User: Which surface of the target does this nanobody cover? The target is copper-exporting P-type ATPase A from Bacteroidota, possibly just one domain.

Target: MKIKYLISIITLLTLSCTLQAQQSEIQDKKNKSETIIIQTNGHCETCKNKIENELAFEKGIKDVVYDLSTSKVKVVYNPKKTNPDQIRRFIAKLGYDADDIKANNNHQTECKKNK

Starting nanobody: EVQLLESGGGLVQAGDSLRLSCAASGRTYSILAMGWFRQAPGKEREFVAAIDGLTDSTYYADSVKGRFTISRDNAKNTVYLQMNSLKPEDTAIYYCAAGVGTPEVDPLNIGDYNYWGQGTQVTVSS

A model of the two together, with the target as the first chain:
Amino acid sequence: MKIKYLISIITLLTLSCTLQAQQSEIQDKKNKSETIIIQTNGHCETCKNKIENELAFEKGIKDVVYDLSTSKVKVVYNPKKTNPDQIRRFIAKLGYDADDIKANNNHQTECKKNK
Amino acid sequence: EVQLLESGGGLVQAGDSLRLSCAASGRTYSILAMGWFRQAPGKEREFVAAIDGLTDSTYYADSVKGRFTISRDNAKNTVYLQMNSLKPEDTAIYYCAAGVGTPEVDPLNIGDYNYWGQGTQVTVSS
Repeated sequence: MKIKYLISIITLLTLSCTLQAQQSEIQDKKNKSETIIIQTNGHCETCKNKIENELAFEKGIKDVVYDLSTSKVKVVYNPKKTNPDQIRRFIAKLGYDADDIKANNNHQTECKKNK
Repeated sequence: EVQLLESGGGLVQAGDSLRLSCAASGRTYSILAMGWFRQAPGKEREFVAAIDGLTDSTYYADSVKGRFTISRDNAKNTVYLQMNSLKPEDTAIYYCAAGVGTPEVDPLNIGDYNYWGQGTQVTVSS
């Protein structure tokens, strides 16, 4: 009788541990994010604000941090919804170089007016 | 996913200089910080220097400030450690490390570095 209950308790404990590990694994896949740092050519506050504000609304973007001193942008994204190539092309569409992808149009004159 | 290859170690005399290199390959765009750590015999691995991937800010252990300089060549995905005025106490295996895949990496925290090189020996004789 005690041995039967011990086996039942051990089985229940191992099953509970397996379920918790599996749920944690599923949650990790569901919340998976990736980070990329992209070199741009925006040098002013207007450029920072435009890139941060426009990119933040794009599908799969979780966070955007632009560093004025290096003209780099850190982008946290969901790789199931977007990818580095799409992010670079969007920045180029806004008028800024993004790594080796050149800007589609010239917005650099906006920096002349404001910092 | 990220591979790190150190070079430039060797045997030198006190007062000499050495330059360590760390070439990164793979998903290098995901590297949030790169750092140098060292381990002397019988001691724990300790922080030496780091560079932030976004800001290019540099960080140094107090024991190496003014003597060591970390720098990066983005075109080659390579980080350097220039070591000047070397002392016998600098003798160690030097490891390159990268912080990848988290939204935040503390460049000073060894636990935030998840990719490591195999190490290069630096020996400073008196």

Advisor: It covers a face built mainly of strands, including the target's Glu34 to Ile37 and Lys72 to Val76, bordered by a loop at Thr70 and a helix at Pro84. Numbering runs sequentially along each chain, not by an antibody scheme. All structures and binding effects here are computed, not measured.

User: Does predicted binding survive the binder's aspartate 56 to glycine mutation intact?

Advisor: No, it weakens. In CDR2, Asp56 rests against the target's Thr70 and forms a salt bridge with its Lys72. Glycine loses the bridge and only grazes Thr70, which probably explains the drop. The starting design remains the running best.

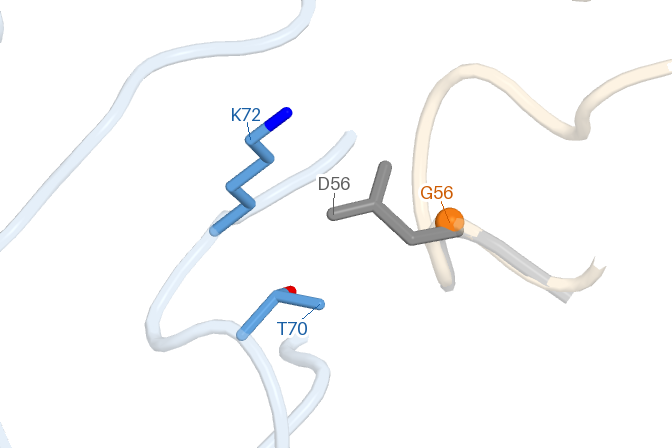
Aspartate 56 to glycine beside the target's Thr70 and Lys72, with the old side chain gray, the new orange and target residues blue. In every panel, a dashed line is a polar contact in that particular model; the text follows the consensus of the predictions, so the two can differ.

User: How do tyrosine 29 to glutamate, serine 30 to glutamine and glycine 53 to serine together affect recognition?

Advisor: Predicted recognition improves, making this the running best. In CDR1, Glu29 keeps tyrosine's contact with the target's Ile36 and backbone hydrogen bond with Ile37, while trading contact with Pro84 for a salt bridge to Arg88. Gln30 loses serine's hydrogen bond to the target's Thr35 backbone. In CDR2, Ser53 keeps the backbone bond to the target's Lys72. The new charge pair may help, but this variant cannot apportion credit.

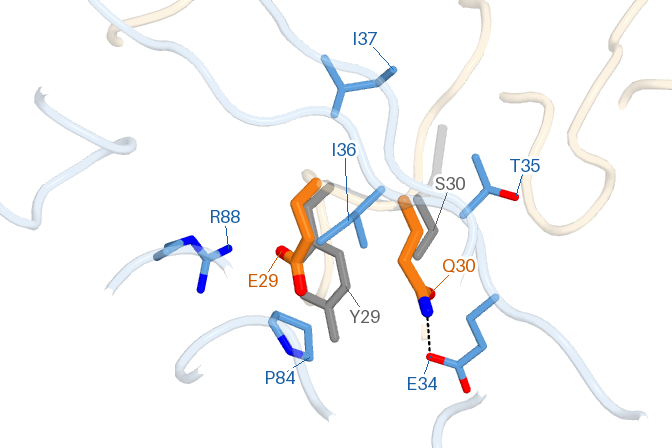
Tyrosine 29 to glutamate and serine 30 to glutamine, with the target's Glu34 to Ile37, Pro84 and Arg88.

User: Evaluate leucine 32 to phenylalanine against the running best.

Advisor: It probably underperforms by a wide margin, with no reliable pose predicted. Leu32 in CDR1 nestles against the target's Thr35 and Ile37, where a rigid ring may be too bulky.

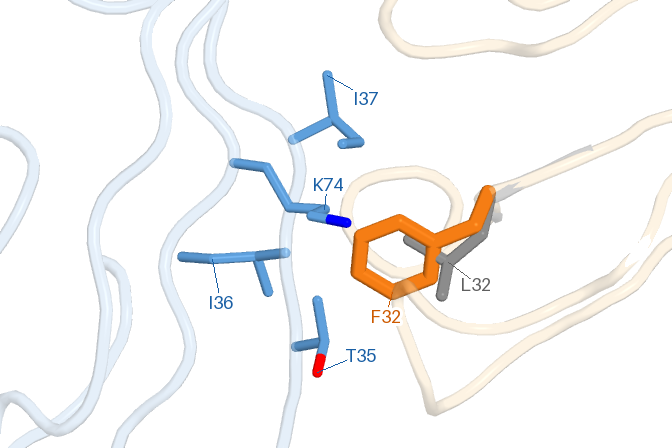
Leucine 32 to phenylalanine, overlaid on the earlier pose, near the target's Thr35, Ile37 and Lys74.

User: With arginine 27 to tyrosine, threonine 102 to asparagine and glutamate 104 to tryptophan, is predicted binding stronger or weaker?

Advisor: Much weaker, and the binder's placement becomes uncertain. Arg27 in CDR1 pairs with the target's Glu34, while in CDR3 Glu104 pairs with its Lys74 and Thr102 brushes its Thr35. Neutral aromatics cannot form those salt bridges, though no single mutation can be blamed.

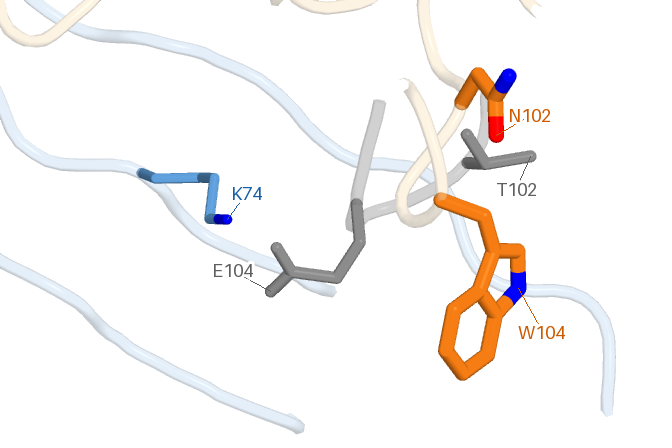
Glutamate 104 to tryptophan and threonine 102 to asparagine, overlaid on the earlier pose, with the target's Lys74.

User: Does threonine 102 to alanine improve predicted affinity?

Advisor: No, it drops sharply. Alanine loses the light contact with the target's Thr35, the binder shifts, and its Glu104 parts from the target's Lys74. So small a contact hardly explains this; threonine may support the shape of CDR3.

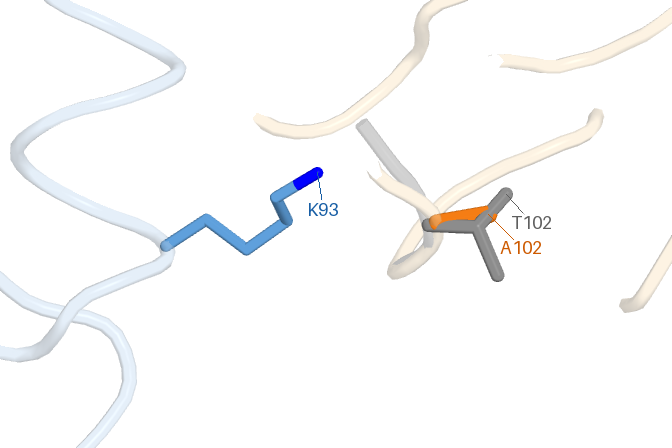
Threonine 102 to alanine, with the old binder overlaid on the new pose, and the target's Lys93.

User: Is leucine 54 to isoleucine predicted to strengthen or weaken binding?

Advisor: It is predicted to weaken it greatly, leaving no dependable pose. Leu54 in CDR2 lies against the target's Ile37, Asp67, Lys72, Val73 and Lys74, and its backbone hydrogen-bonds to Thr70. Isoleucine is just as hydrophobic but branches nearer the backbone, which may spoil the fit.

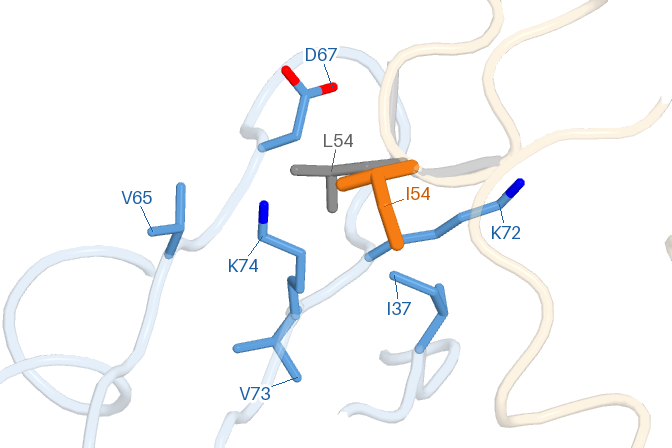
Leucine 54 to isoleucine, overlaid on the earlier pose, among the target's Ile37, Val65, Asp67 and Lys72 to Lys74.

User: Does predicted binding survive threonine 55 to arginine?

Advisor: No, it weakens severely, and no convincing complex emerges. Thr55 in CDR2 only skims the target's Asp67, Ser69 and Thr70. Those contacts offer little explanation, though a long, charged side chain may be hard to accommodate.

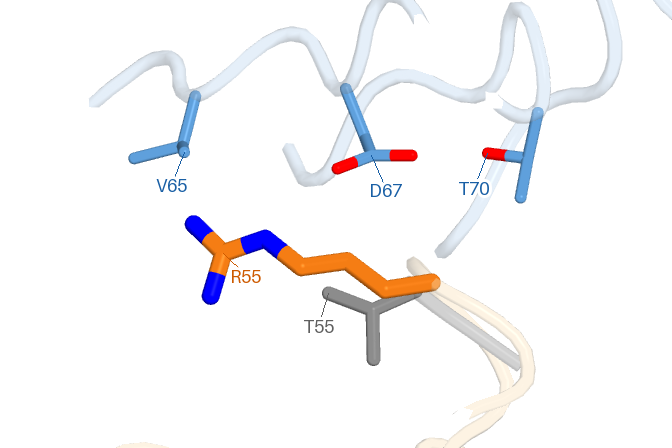
Threonine 55 to arginine, overlaid on the earlier pose, near the target's Val65, Asp67 and Thr70.

User: What does arginine 27 to histidine do to recognition?

Advisor: Predicted recognition suffers badly, with no trustworthy pose. Histidine is shorter and mostly uncharged, so it probably cannot replace arginine's salt bridge with the target's Glu34.

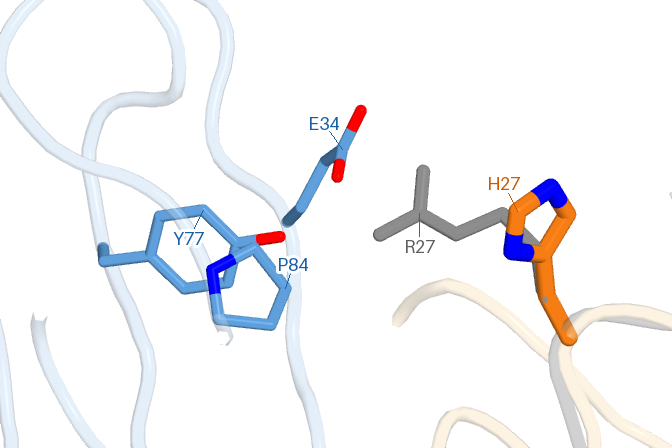
Arginine 27 to histidine, overlaid on the earlier pose, near the target's Glu34, Tyr77 and Pro84.

User: How does glutamate 29 to tyrosine compare with the running best?

Advisor: It is expected to underperform heavily. The restored tyrosine keeps the backbone bond with the target's Ile37, but leaves Ile36 and lies against Arg88 and Asp99 without a salt bridge. The binder's Glu104 also loses the target's Lys74. Glutamate thus appears to matter, at least alongside the binder's Gln30 and Ser53.

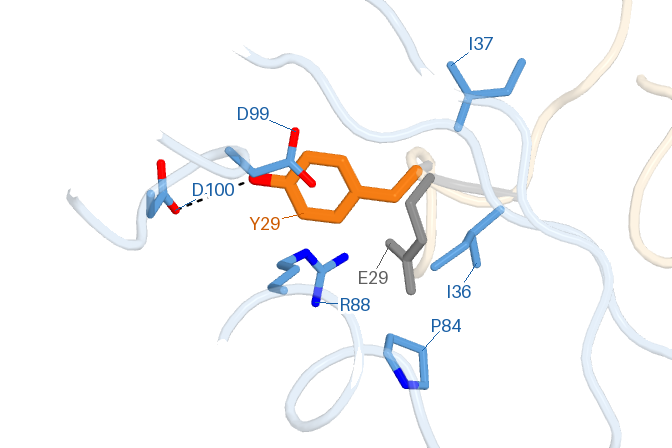
Glutamate 29 to tyrosine, with the target's Ile36, Ile37, Pro84, Arg88, Asp99 and Asp100.

User: Stronger or weaker predicted binding for proline 103 to aspartate?

Advisor: Far weaker, without a credible pose. Pro103 in CDR3 sits against the target's Val76, and its backbone hydrogen-bonds to Lys74. Aspartate would put charge beside a hydrophobic residue and may loosen the loop.

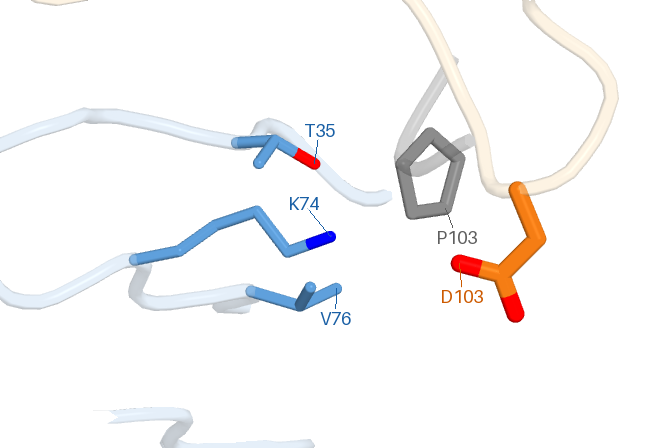
Proline 103 to aspartate, overlaid on the earlier pose, near the target's Thr35, Lys74 and Val76.

User: Would glutamate 104 to aspartate raise predicted affinity?

Advisor: No, it falls steeply, and the binder finds no clear placement. Aspartate keeps the charge but is a carbon shorter, so it may miss the target's Lys74 or disturb CDR3.

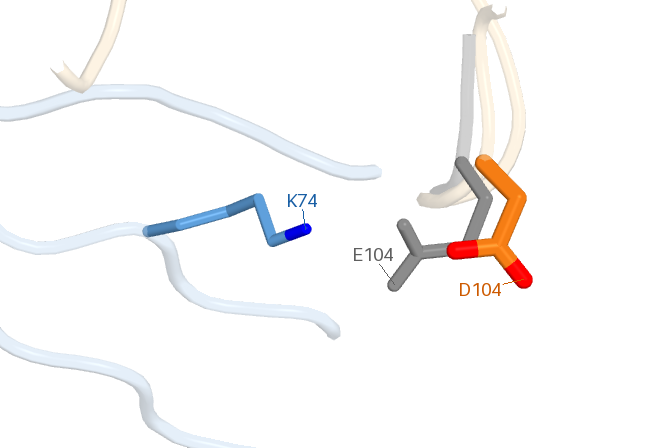
Glutamate 104 to aspartate, overlaid on the earlier pose, with the target's Lys74.

User: Do leucine 32 to isoleucine, threonine 55 to aspartate and threonine 102 to serine together strengthen or weaken predicted binding?

Advisor: They weaken it greatly, leaving the pose unresolved. Ile32 reshapes a side chain facing the target's Thr35 and Ile37, Asp55 brings like charge near its Asp67, and Ser102 removes a methyl group near its Thr35. Any of these could contribute.

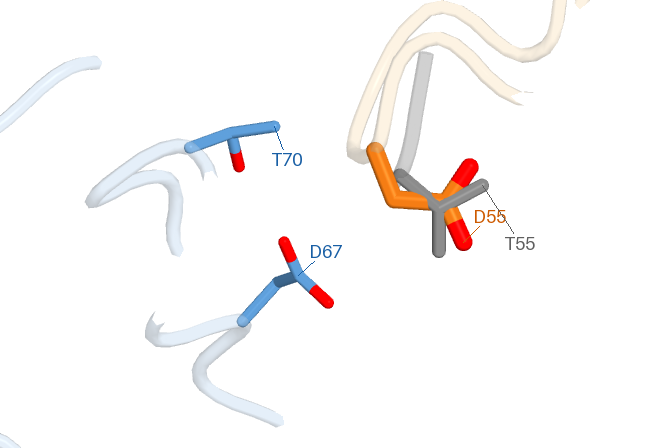
Threonine 55 to aspartate, overlaid on the earlier pose, near the target's Asp67 and Thr70.

User: Does predicted binding come through aspartate 56 to glutamate intact?

Advisor: Yes, and it improves, so this becomes the running best. Glu56 keeps both the contact with the target's Thr70 and the salt bridge to its Lys72. The unchanged partners don't explain the gain, though extra reach may allow better geometry.

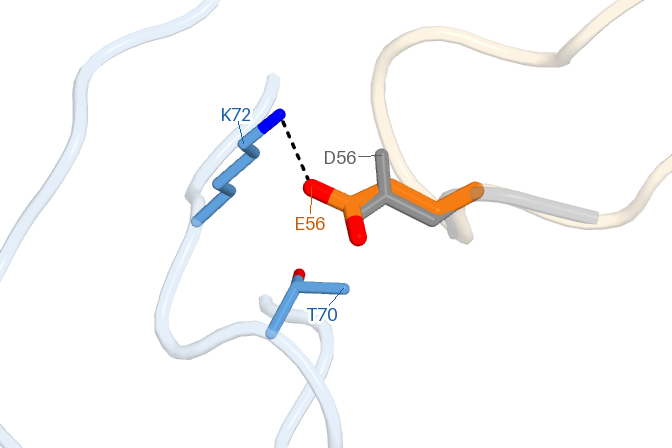
Aspartate 56 to glutamate beside the target's Thr70 and Lys72.

User: How does recognition respond to glutamate 29 to tyrosine, glutamine 30 to serine and proline 103 to glutamate?

Advisor: It is predicted to suffer greatly, with no settled pose. In the running best, Glu29 contacts the target's Ile36 and Ile37, though no longer Arg88; Gln30 skims its Glu34 to Ile36; and Pro103 meets its Lys74 and Val76. Tyr29 and an acid at 103 each fared poorly earlier, but their shares here are unknown.

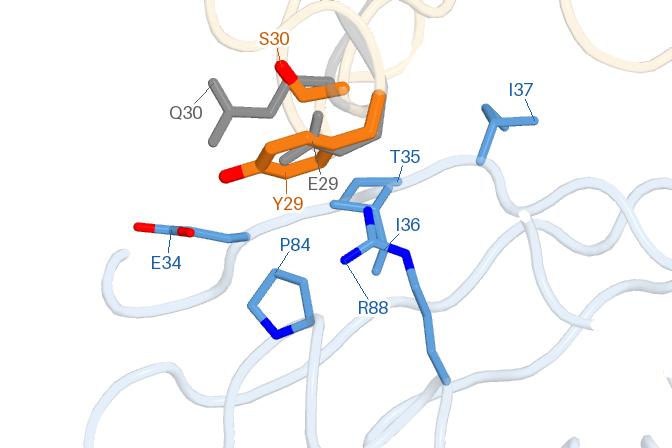
Glutamate 29 to tyrosine and glutamine 30 to serine, overlaid on the earlier pose, with the target's Glu34 to Ile37, Pro84 and Arg88.

User: Assess leucine 32 to asparagine against the running best.

Advisor: It probably falls far short, as no firm pose is predicted. Asparagine is near leucine's size but polar, a poor partner for the target's Ile37. Together with the phenylalanine variant, this suggests that both shape and hydrophobicity count here.

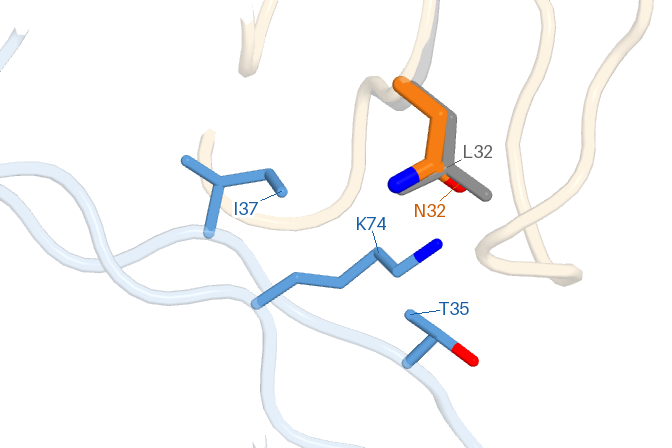
Leucine 32 to asparagine, overlaid on the earlier pose, near the target's Thr35, Ile37 and Lys74.

User: For leucine 54 to phenylalanine, is predicted binding stronger or weaker?

Advisor: Stronger, and this is now the running best. Phe54 keeps leucine's contacts and also reaches the target's Val65 and Tyr66. The broader packing apparently outweighs losses elsewhere: the hydrogen bond from the binder's Asn74 to the target's Lys72, and the bridge from the binder's Glu104 to the target's Lys74.

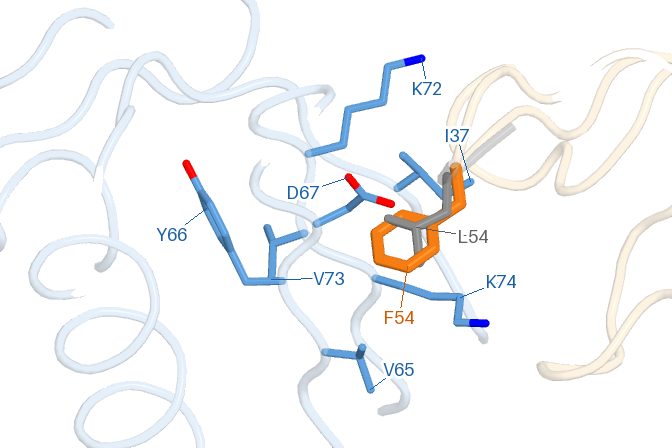
Leucine 54 to phenylalanine among the target's Ile37, Val65 to Asp67 and Lys72 to Lys74.

User: Is predicted affinity improved by glycine 101 to arginine?

Advisor: No, it stays about level, and the running best keeps glycine. Gly101 in CDR3 just brushes the target's Thr35, while arginine makes no lasting contact and may simply face solvent.

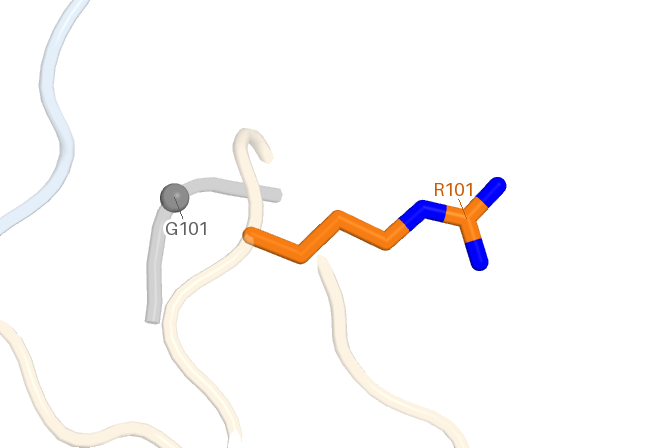
Glycine 101 to arginine, with no target residue close enough to draw.

User: Is threonine 55 to aspartate alone predicted to strengthen or weaken binding?

Advisor: It is predicted to weaken it. Asp55 skims the target's Asp67, Ser69 and Thr70 as threonine does, but the binder's Gln30 loses a hydrogen bond to the target's Glu34, and its Phe54 leaves the target's Ile37. Repulsion from Asp67 may nudge the binder, although arginine's poor showing suggests that charge sign is not everything.

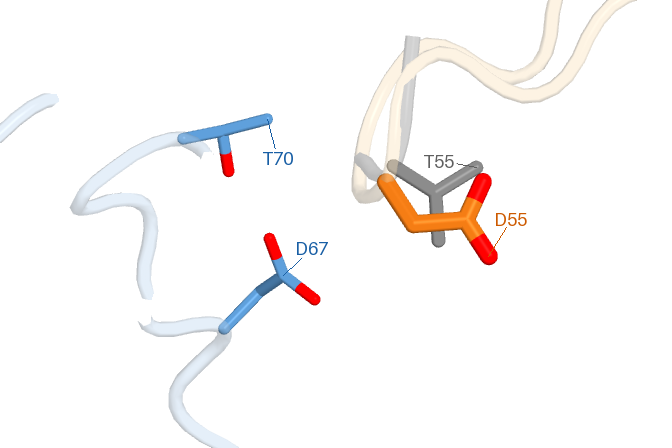
Threonine 55 to aspartate near the target's Asp67 and Thr70.

User: Which design is best overall, and what does this target want?

Advisor: The best carries Glu29, Gln30, Ser53, Phe54 and Glu56. It is predicted to bind far better than the start, with a confidently modelled interface.

Final nanobody: EVQLLESGGGLVQAGDSLRLSCAASGRTEQILAMGWFRQAPGKEREFVAAIDSFTESTYYADSVKGRFTISRDNAKNTVYLQMNSLKPEDTAIYYCAAGVGTPEVDPLNIGDYNYWGQGTQVTVSS

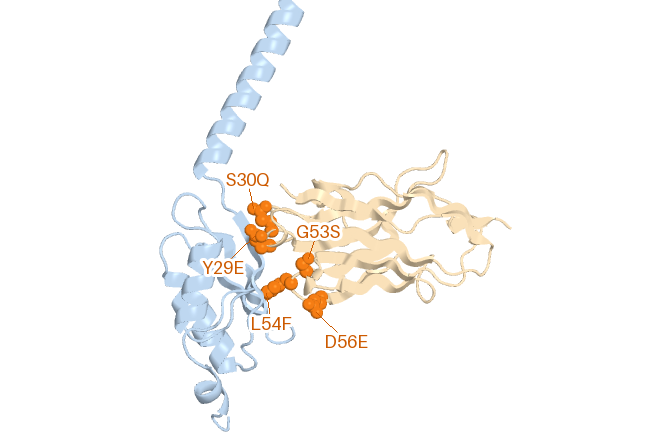
The whole final complex, target pale blue and binder pale orange, with side chains that differ from the start as orange spheres.

The predictions favor a hydrophobic center: the binder's Phe54 spread across the target's strands, Leu32 against its Thr35 and Ile37, and Pro103 against its Val76. Around that, they favor Arg27 reaching the target's Glu34 and Tyr77, Glu56 pairing with its Lys72, and Glu29 lying along its Ile36 and Ile37. The binder's Gln30 and Ser53 supply hydrogen bonds but are never tested alone.

They also favor keeping the binder's Thr55, Thr102 and Glu104, although none makes a substantial contact in the final model. They argue against isoleucine at 54, phenylalanine or asparagine at 32, charge at 55, an acid at 103, and removing the charge at 27 or 56.